Researcher: The target is a SecDF P1 head subdomain domain-containing protein from Alcanivoracaceae, and the binder is a 93-residue minibinder.

Target sequence: MRILKCLPMLLLSTTVQAETLRLNVENAEQSRSPDTARDVIDVKLDPKSRKALADFTRTRVGRQIHLFVDGHLLTSPTLQSVIDTGSLRLSAGEEGFGGKTAGEVAKTLNKGGPLTLTDER

Starting binder: EEKDGNFVIYFRRISKNTITARIMEGNNVRAFLKFVKIDGRYFLPEPTDEEIRKQGKGELLKFDYENPLIPVIETEEDVKRFAKHVMDYLKEQ

Folding the sequences together gives this model.
């Protein structure tokens, strides 16, 4: 019977350690970017999520981040700044809002659909 | 107007609603950001080709002006903090 002994190699490719962050949204407000005429969503976070987002982004500038609303991937941008203001702006990327309108996304967030960020693949 | 080691940020008010931030490392311009205030919020439109050309070529941070994930910038204090975050990022490169 062959049983184990072939598994020490699981010990690792110690690559990037991924993390997933769930944010509680207090309010999501749809508006239009006056510069690009694109729809944007300004998202206000509760205080706990504000701190968590600031901590999450502080070490991840320059990494690709995947953003989900209610489990649906919206966009996968490269993080360009620490976000410590308690509010973030979502704008339409190449894929829009993952096939949804800004209004649909804002409505989902206002109904408590979770906003999730991860630096996993 | 802001100094940190050999990095300096120069803020300039171009008009009542427009502030620029030029981030220098020594004599090299490393980033140029334009903040335009509209309806109480600052936006970061992409500078024109002429504005970029005036800063010198090839050494500027390639900022993604269509990035769907940026902080909301409402006050001049937020403008300064954002520019400082960009400077801090450049220092880590």
């Amino acid at each position: 019977m062959r049983i184990l002994k072939c598994l020490p190699m699981l010990l690792l490719s110690t690559t990037v350690q991924a993390e997933t962050l769930r944010l509680n949204v207090e309010n999501a407000e749809q508006s239009r970017s006056p510069d690009t005429a694109r729809d944007v969503i300004d998202v206000k976070l509760d205080p706990k999520s504000r701190k968590a987002l600031a901590d999450f982004t502080r070490t991840r500038v320059g990494r690709q981040i995947h953003l989900f609303v209610d489990g649906h991937l919206l966009t996968s941008p490269t993080l360009q700044s620490v976000i410590d203001t308690g509010s973030l702006r979502l704008s339409a990327g190449e894929e829009g809002f993952g096939g949804k309108t800004a209004g649909e996304v804002a409505k989902t967030l206002n109904k408590g659909g979770p906003l999730t960020l991860t630096d996993e693949r | 107007e802001e100094k940190d080691g050999n990095f300096v940020i120069y803020f300039r008010r171009i008009s009542k609603n427009t502030i620029t931030a030029r981030i220098m490392e020594g004599n090299n311009v490393r980033a140029f950001l334009k903040f335009v205030k509209i309806d109480g919020r600052y936006f970061l439109p992409e500078p024109t080709d002429e504005e970029i050309r005036k800063q010198g070529k090839g050494e500027l941070l390639k900022f993604d002006y269509e990035n769907p994930l940026i902080p909301v910038i409402e006050t001049e204090e937020d403008v300064k903090r954002f520019a400082k975050h960009v400077m801090d990022y450049l220092k880590e490169q």

What is the site like?

Modeller: It spans strands and loops, mixing hydrophobic target residues such as P34, P77 and I83 with charged ones such as R38, D42 and R89. Every structure and outcome here is computed, and none is measured.

Researcher: Suppose someone swaps in F63->I, at a binder loop residue that rests against target Q80. Would that be an upgrade for binding?

Modeller: No, the prediction is more of a wash. Isoleucine only grazes Q80, which suggests the ring's contact adds little. The parent sequence, meaning the best design so far, stays unchanged.

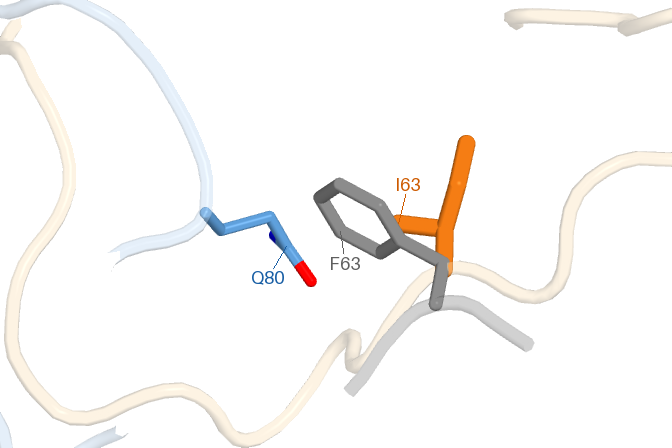
F63->I beside target Q80, with the old side chain gray, the new one orange and target residues blue. These views use one predicted model apiece and draw its polar contacts as dashes; the description keeps to bonds found in a majority of the models.

Researcher: I38, in the binder's fourth strand, lies against target P34. Does I38->T sacrifice binding strength?

Modeller: No, predicted strength is preserved. Threonine still meets P34, so this contact seems to tolerate a smaller, more polar side chain. The mutation is not carried forward.

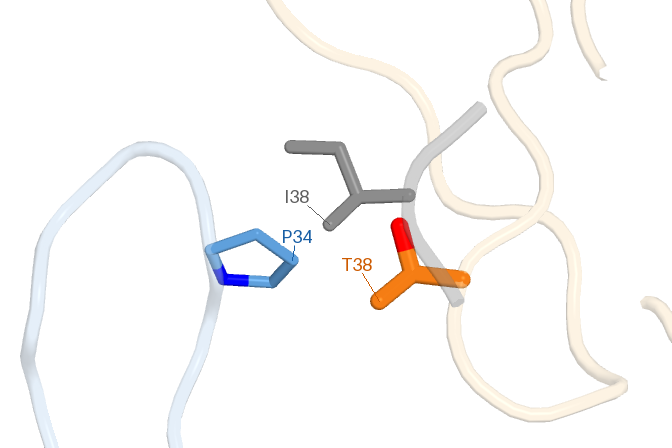
I38->T beside target P34.

Researcher: Binder R41, in the fifth strand, forms salt bridges with target E29 and D42. Binder loop residue N67 hydrogen-bonds to target T78 and S91 and touches Q80. Summarise the binding consequence of R41->N/N67->S.

Modeller: Predicted binding is essentially unaltered, so the parent stays. N41 has no lasting contact, S67 only brushes the target, and binder E66 loses its salt bridge to target R38. Removing the arginine's repulsion with target R89 might offset these losses, but the two mutations cannot be separated.

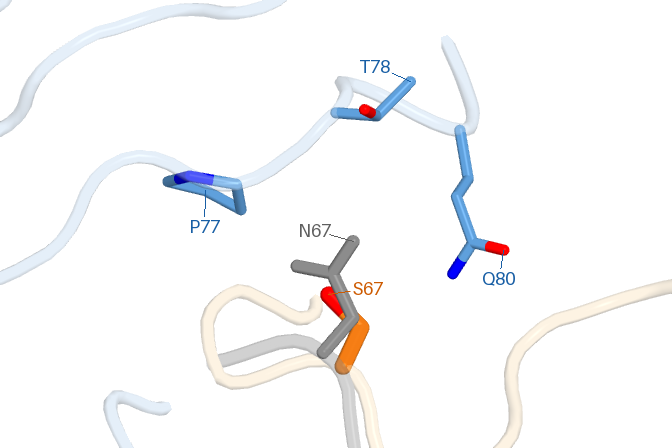
N67->S with target P77, T78 and Q80.

Researcher: In the binder's loop, L69 nestles against target P77, I83 and L88, while I70 pairs backbones with target R89. How does L69->Y/I70->V fare against the parent sequence?

Modeller: It is predicted to fare worse and is dropped. The binder has no reliable placement, so there are no new contacts to read. Tyrosine may be too bulky for leucine's hydrophobic patch, though either mutation could be responsible.

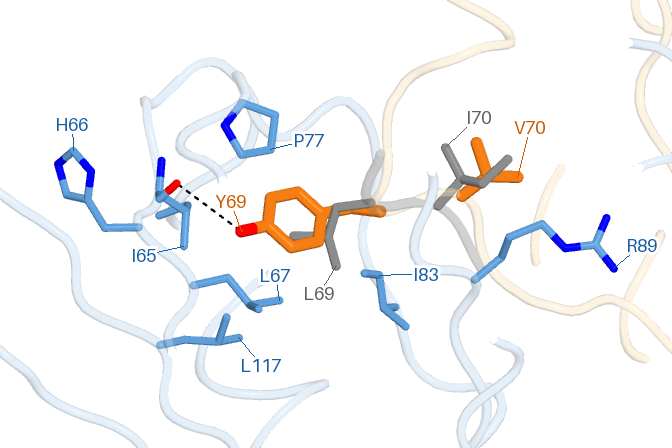
L69->Y/I70->V with target I65, H66, L67, P77, I83, R89 and L117.

Researcher: Binder loop residue D64 makes a backbone hydrogen bond with target Q80. What does D64->L do to the strength of the complex?

Modeller: It weakens the modelled complex, so aspartate stays. How this variant docks is uncertain. A short polar side chain may support the loop's shape in a way leucine cannot.

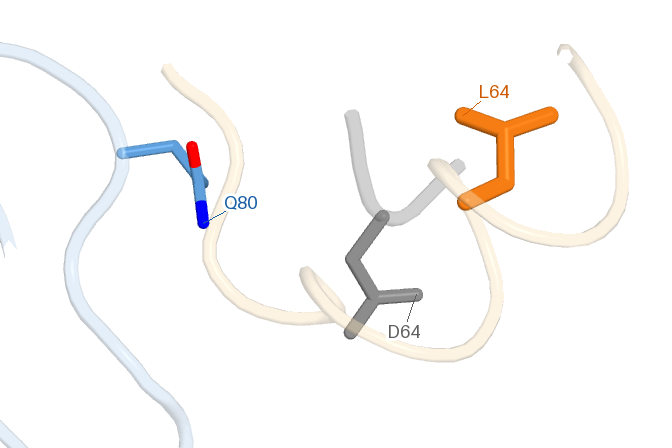
D64->L beside target Q80.

Researcher: Binder I38 contacts target P34, and binder loop residue P45 scarcely reaches target D35. Would I38->V/P45->V be an upgrade?

Modeller: Yes, a large predicted upgrade, and it becomes the parent sequence. V38 keeps the P34 contact, and V45 settles against D35. Binder Y42 gains a backbone hydrogen bond to target R89, and binder F43 reaches target R32. Binder N67 trades contacts with target T78 and Q80 for a hydrogen bond to T75, while binder D64 loses its bond to Q80. Replacing proline may free the backbone to seat the neighbouring strand better, but neither mutation can be credited alone.

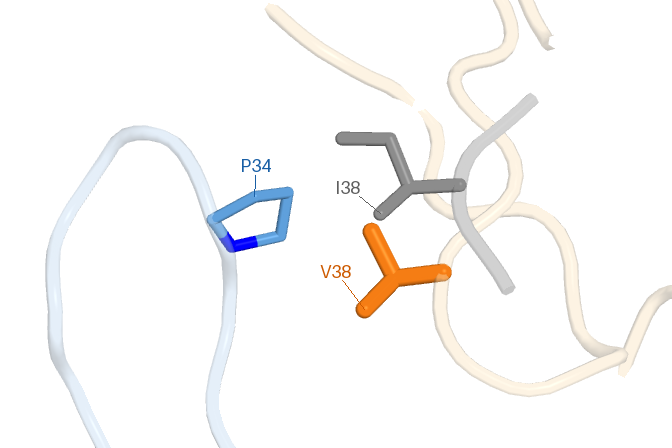
I38->V beside target P34.

Researcher: In this parent, binder F63 still leans on target Q80. Does F63->I sacrifice binding strength here?

Modeller: No, predicted strength improves, and the mutation joins the parent. Isoleucine now sits against Q80, binder N67 gains a hydrogen bond to target S91, and binder H85 gains packing against target D84. The same mutation is neutral in the starting binder, so its value probably depends on how the surrounding loop sits.

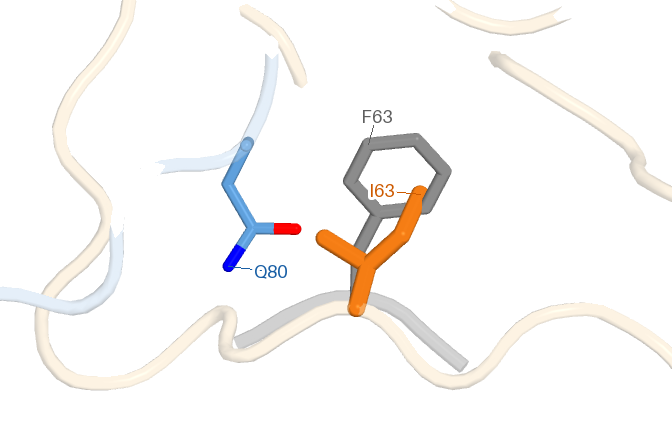
F63->I beside target Q80.

Researcher: Binder R41 bridges to target E29 and D42 and also lies against D42. Summarise the binding consequence of R41->K.

Modeller: Predicted binding is greatly reduced, so arginine stays. Lysine keeps the salt bridges but loses the packing. Binder D64 loses its contacts with target T78, and binder N67 its hydrogen bond to target S91. Arginine's broad, flat tip may matter beyond its charge. That need may be specific to this parent, since the starting binder tolerates R41->N/N67->S.

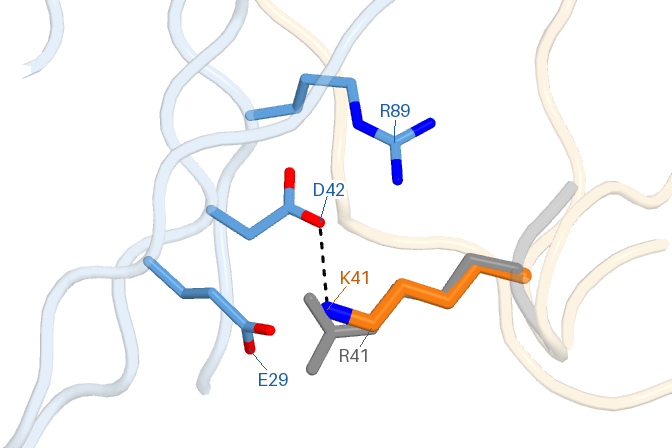
R41->K with target E29, D42 and R89.

Researcher: Take that same mutation at the salt-bridging arginine and also change binder loop residue P68, which has a backbone hydrogen bond with target S91. How does R41->K/P68->Q fare against the parent?

Modeller: It fares worse in the prediction and is not kept. K41 again holds the salt bridges without the packing, and the same binder D64 and N67 contacts disappear. Q68 now touches target Q80. The drop is smaller than with lysine alone, so glutamine may partly compensate.

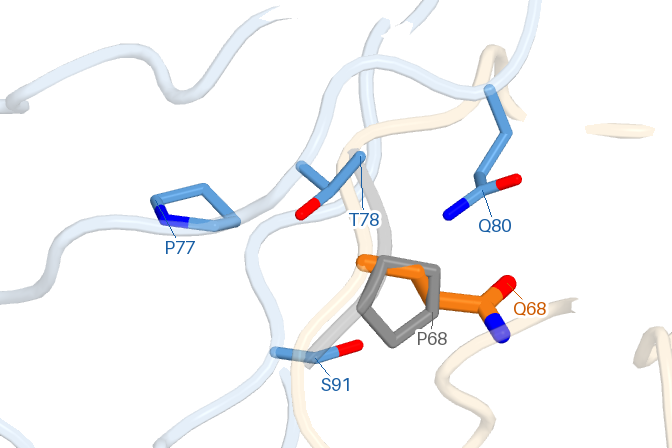
P68->Q with target P77, T78, Q80 and S91.

Researcher: F43, in the binder's fifth strand, sits among target R32, S33, P34 and R89. What does F43->Y do to the strength of the complex?

Modeller: It is predicted to weaken it severely, so phenylalanine stays. No dependable bound arrangement emerges. Tyrosine adds only a hydroxyl, which suggests this spot lacks either room or a hydrogen-bond partner for it.

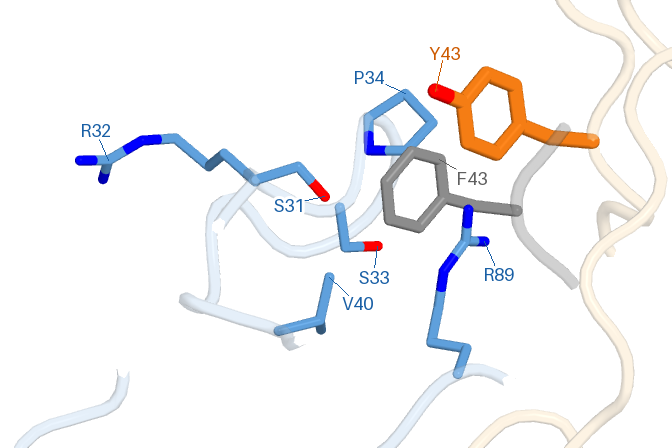
F43->Y with target S31, R32, S33, P34, V40 and R89.

Researcher: E2, in the binder's first strand, makes no consistent contact with the target. Suppose someone swaps in E2->I. Would that be an upgrade?

Modeller: Yes, a predicted upgrade, and it is carried forward. Isoleucine has no consistent target contact either, so the interface does not explain the gain. Its preference for strands might help the binder's own fold.

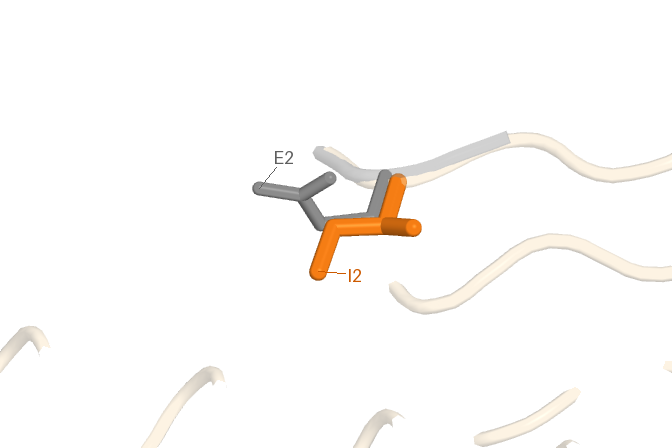
E2->I, with no target residue close enough to be drawn.

Researcher: Binder loop residue E66 forms a salt bridge with target R38, near the like-charged target E94. Y89, in the binder's second helix, touches target V61. Does E66->T/Y89->T sacrifice binding strength?

Modeller: Yes, a great deal of predicted strength is sacrificed, and the parent stands. T66 hardly reaches R38, T89 loses its hold on the target, and binder D64 shifts from target T78 to Q80. Both threonines seem too short to replace the old contacts, though their shares of the loss are unknown.

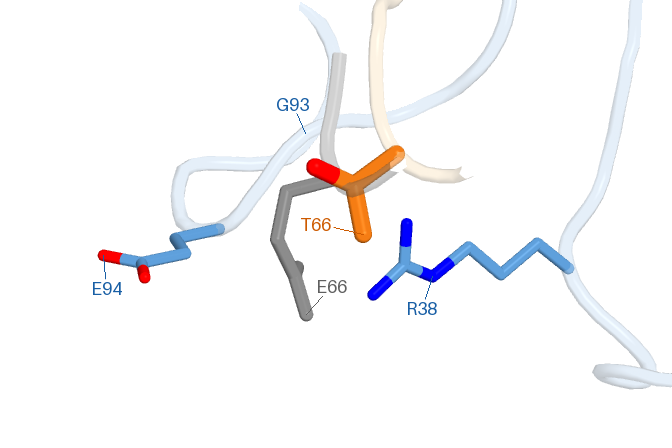
E66->T with target R38, G93 and E94.

Researcher: Summarise the binding consequence of E66->K alone, which reverses the charge paired with target R38.

Modeller: Computed binding is sharply reduced, so glutamate stays. Lysine loses the salt bridge and only skims target S91 and A92, while binder D64 and N67 lose hydrogen bonds to target T78. A positive charge might seem suited to nearby target E94, but the pairing with R38 appears to matter more.

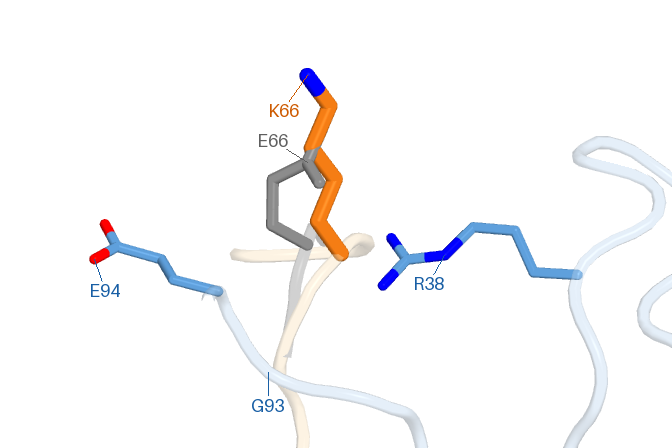
E66->K with target R38, G93 and E94.

Researcher: Binder loop residue V72 fits against target D42, S87, L88 and R89, and pairs backbones with S87. How does V72->I fare against the parent?

Modeller: It is predicted to fare far worse and is dropped. Isoleucine keeps those contacts and adds a backbone hydrogen bond to target T85. Elsewhere, however, binder R41 loses its bridge to target E29, binder Y42 its bond to target R89, and binder F43 its contact with target R32. The extra carbon may wedge the binder's fifth strand away from the target.

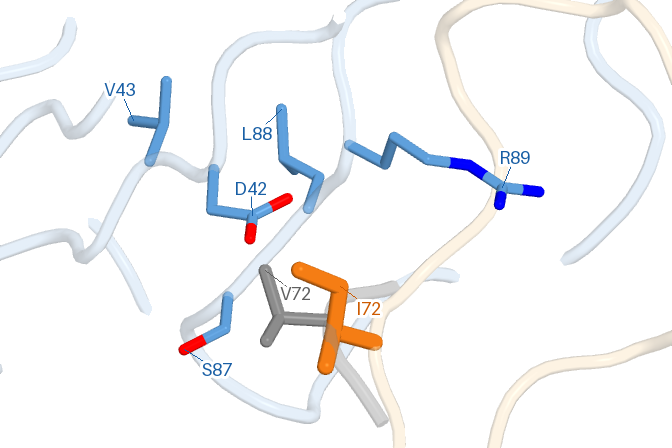
V72->I with target D42, V43, S87, L88 and R89.

Researcher: R81, in the binder's second helix, bridges to target D84, touches T85 and sits near the target's positive R50. What does R81->Q do to the strength of the complex?

Modeller: Nothing notable in the prediction, so the parent is unchanged. Glutamine hydrogen-bonds to D84. That bond, together with less repulsion from R50, may make up for the lost salt bridge.

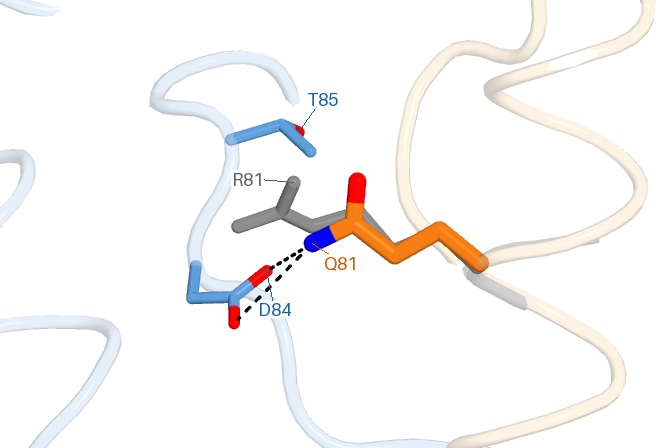
R81->Q with target D84 and T85.

Researcher: In the current parent, binder I63 only grazes target Q80, and binder E66 pairs with target R38. Would I63->L/E66->V be an upgrade?

Modeller: No, a predicted downgrade, and it is not kept. L63 still just brushes Q80, while V66 offers R38 a backbone hydrogen bond in place of the salt bridge. Binder E46 also loses its bond to target D35. The missing charge pair is a plausible cause, consistent with the other variants at position 66, but leucine may contribute.

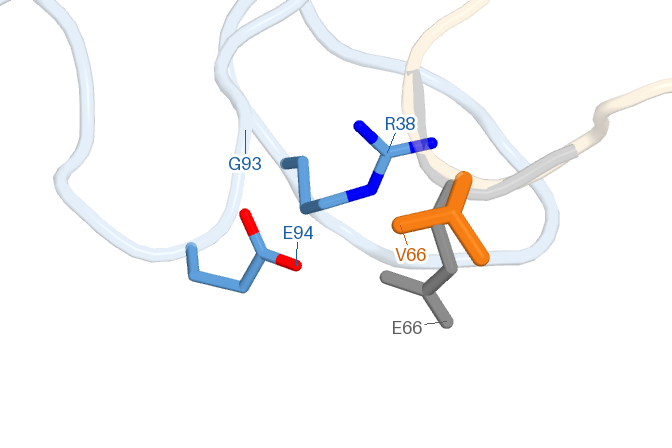
E66->V with target R38, G93 and E94.

Researcher: Which design comes out best overall?

Modeller: The one carrying E2->I/I38->V/P45->V/F63->I. It is predicted to bind far better than the start, with a confidently modelled interface.

Final binder: EIKDGNFVIYFRRISKNTITARIMEGNNVRAFLKFVKVDGRYFLVEPTDEEIRKQGKGELLKIDYENPLIPVIETEEDVKRFAKHVMDYLKEQ

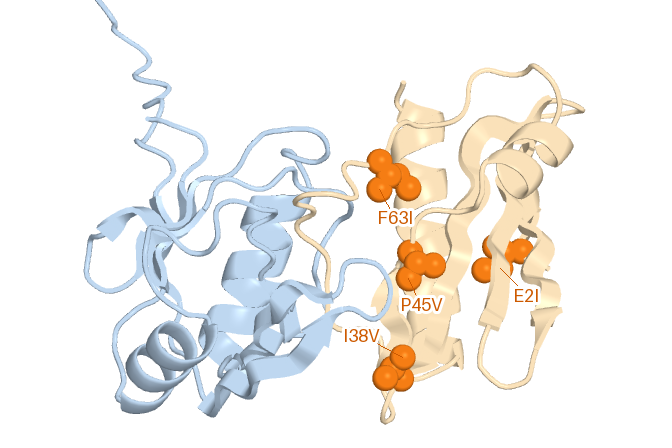
The whole final complex, with the target pale blue, the binder pale orange and the side chains that differ from the start as orange spheres.

Researcher: What does this target want from a binder?

Modeller: The predictions favor a close fit at the core. That means phenylalanine at binder position 43, against target R32 to P34 and R89, and valine at binder 72, against target S87 to R89. Even the small enlargements to tyrosine and isoleucine, respectively, are costly. They also favor glutamate at binder 66 facing target R38 and, in the improved parent, arginine rather than lysine at binder 41 facing target E29 and D42.

Around that core, they favor the binder's valines at 38 and 45 taken together, isoleucine at 63 once those are present, and isoleucine at 2, away from the interface. Binder 81 can meet target D84 with either arginine or glutamine. Binder L69, I70 and Y89 look worth keeping, though that evidence comes only from paired mutations. The predictions argue against leucine in place of binder D64, against removing or reversing the charge at 66, and against assuming that a chemically similar side chain will fit.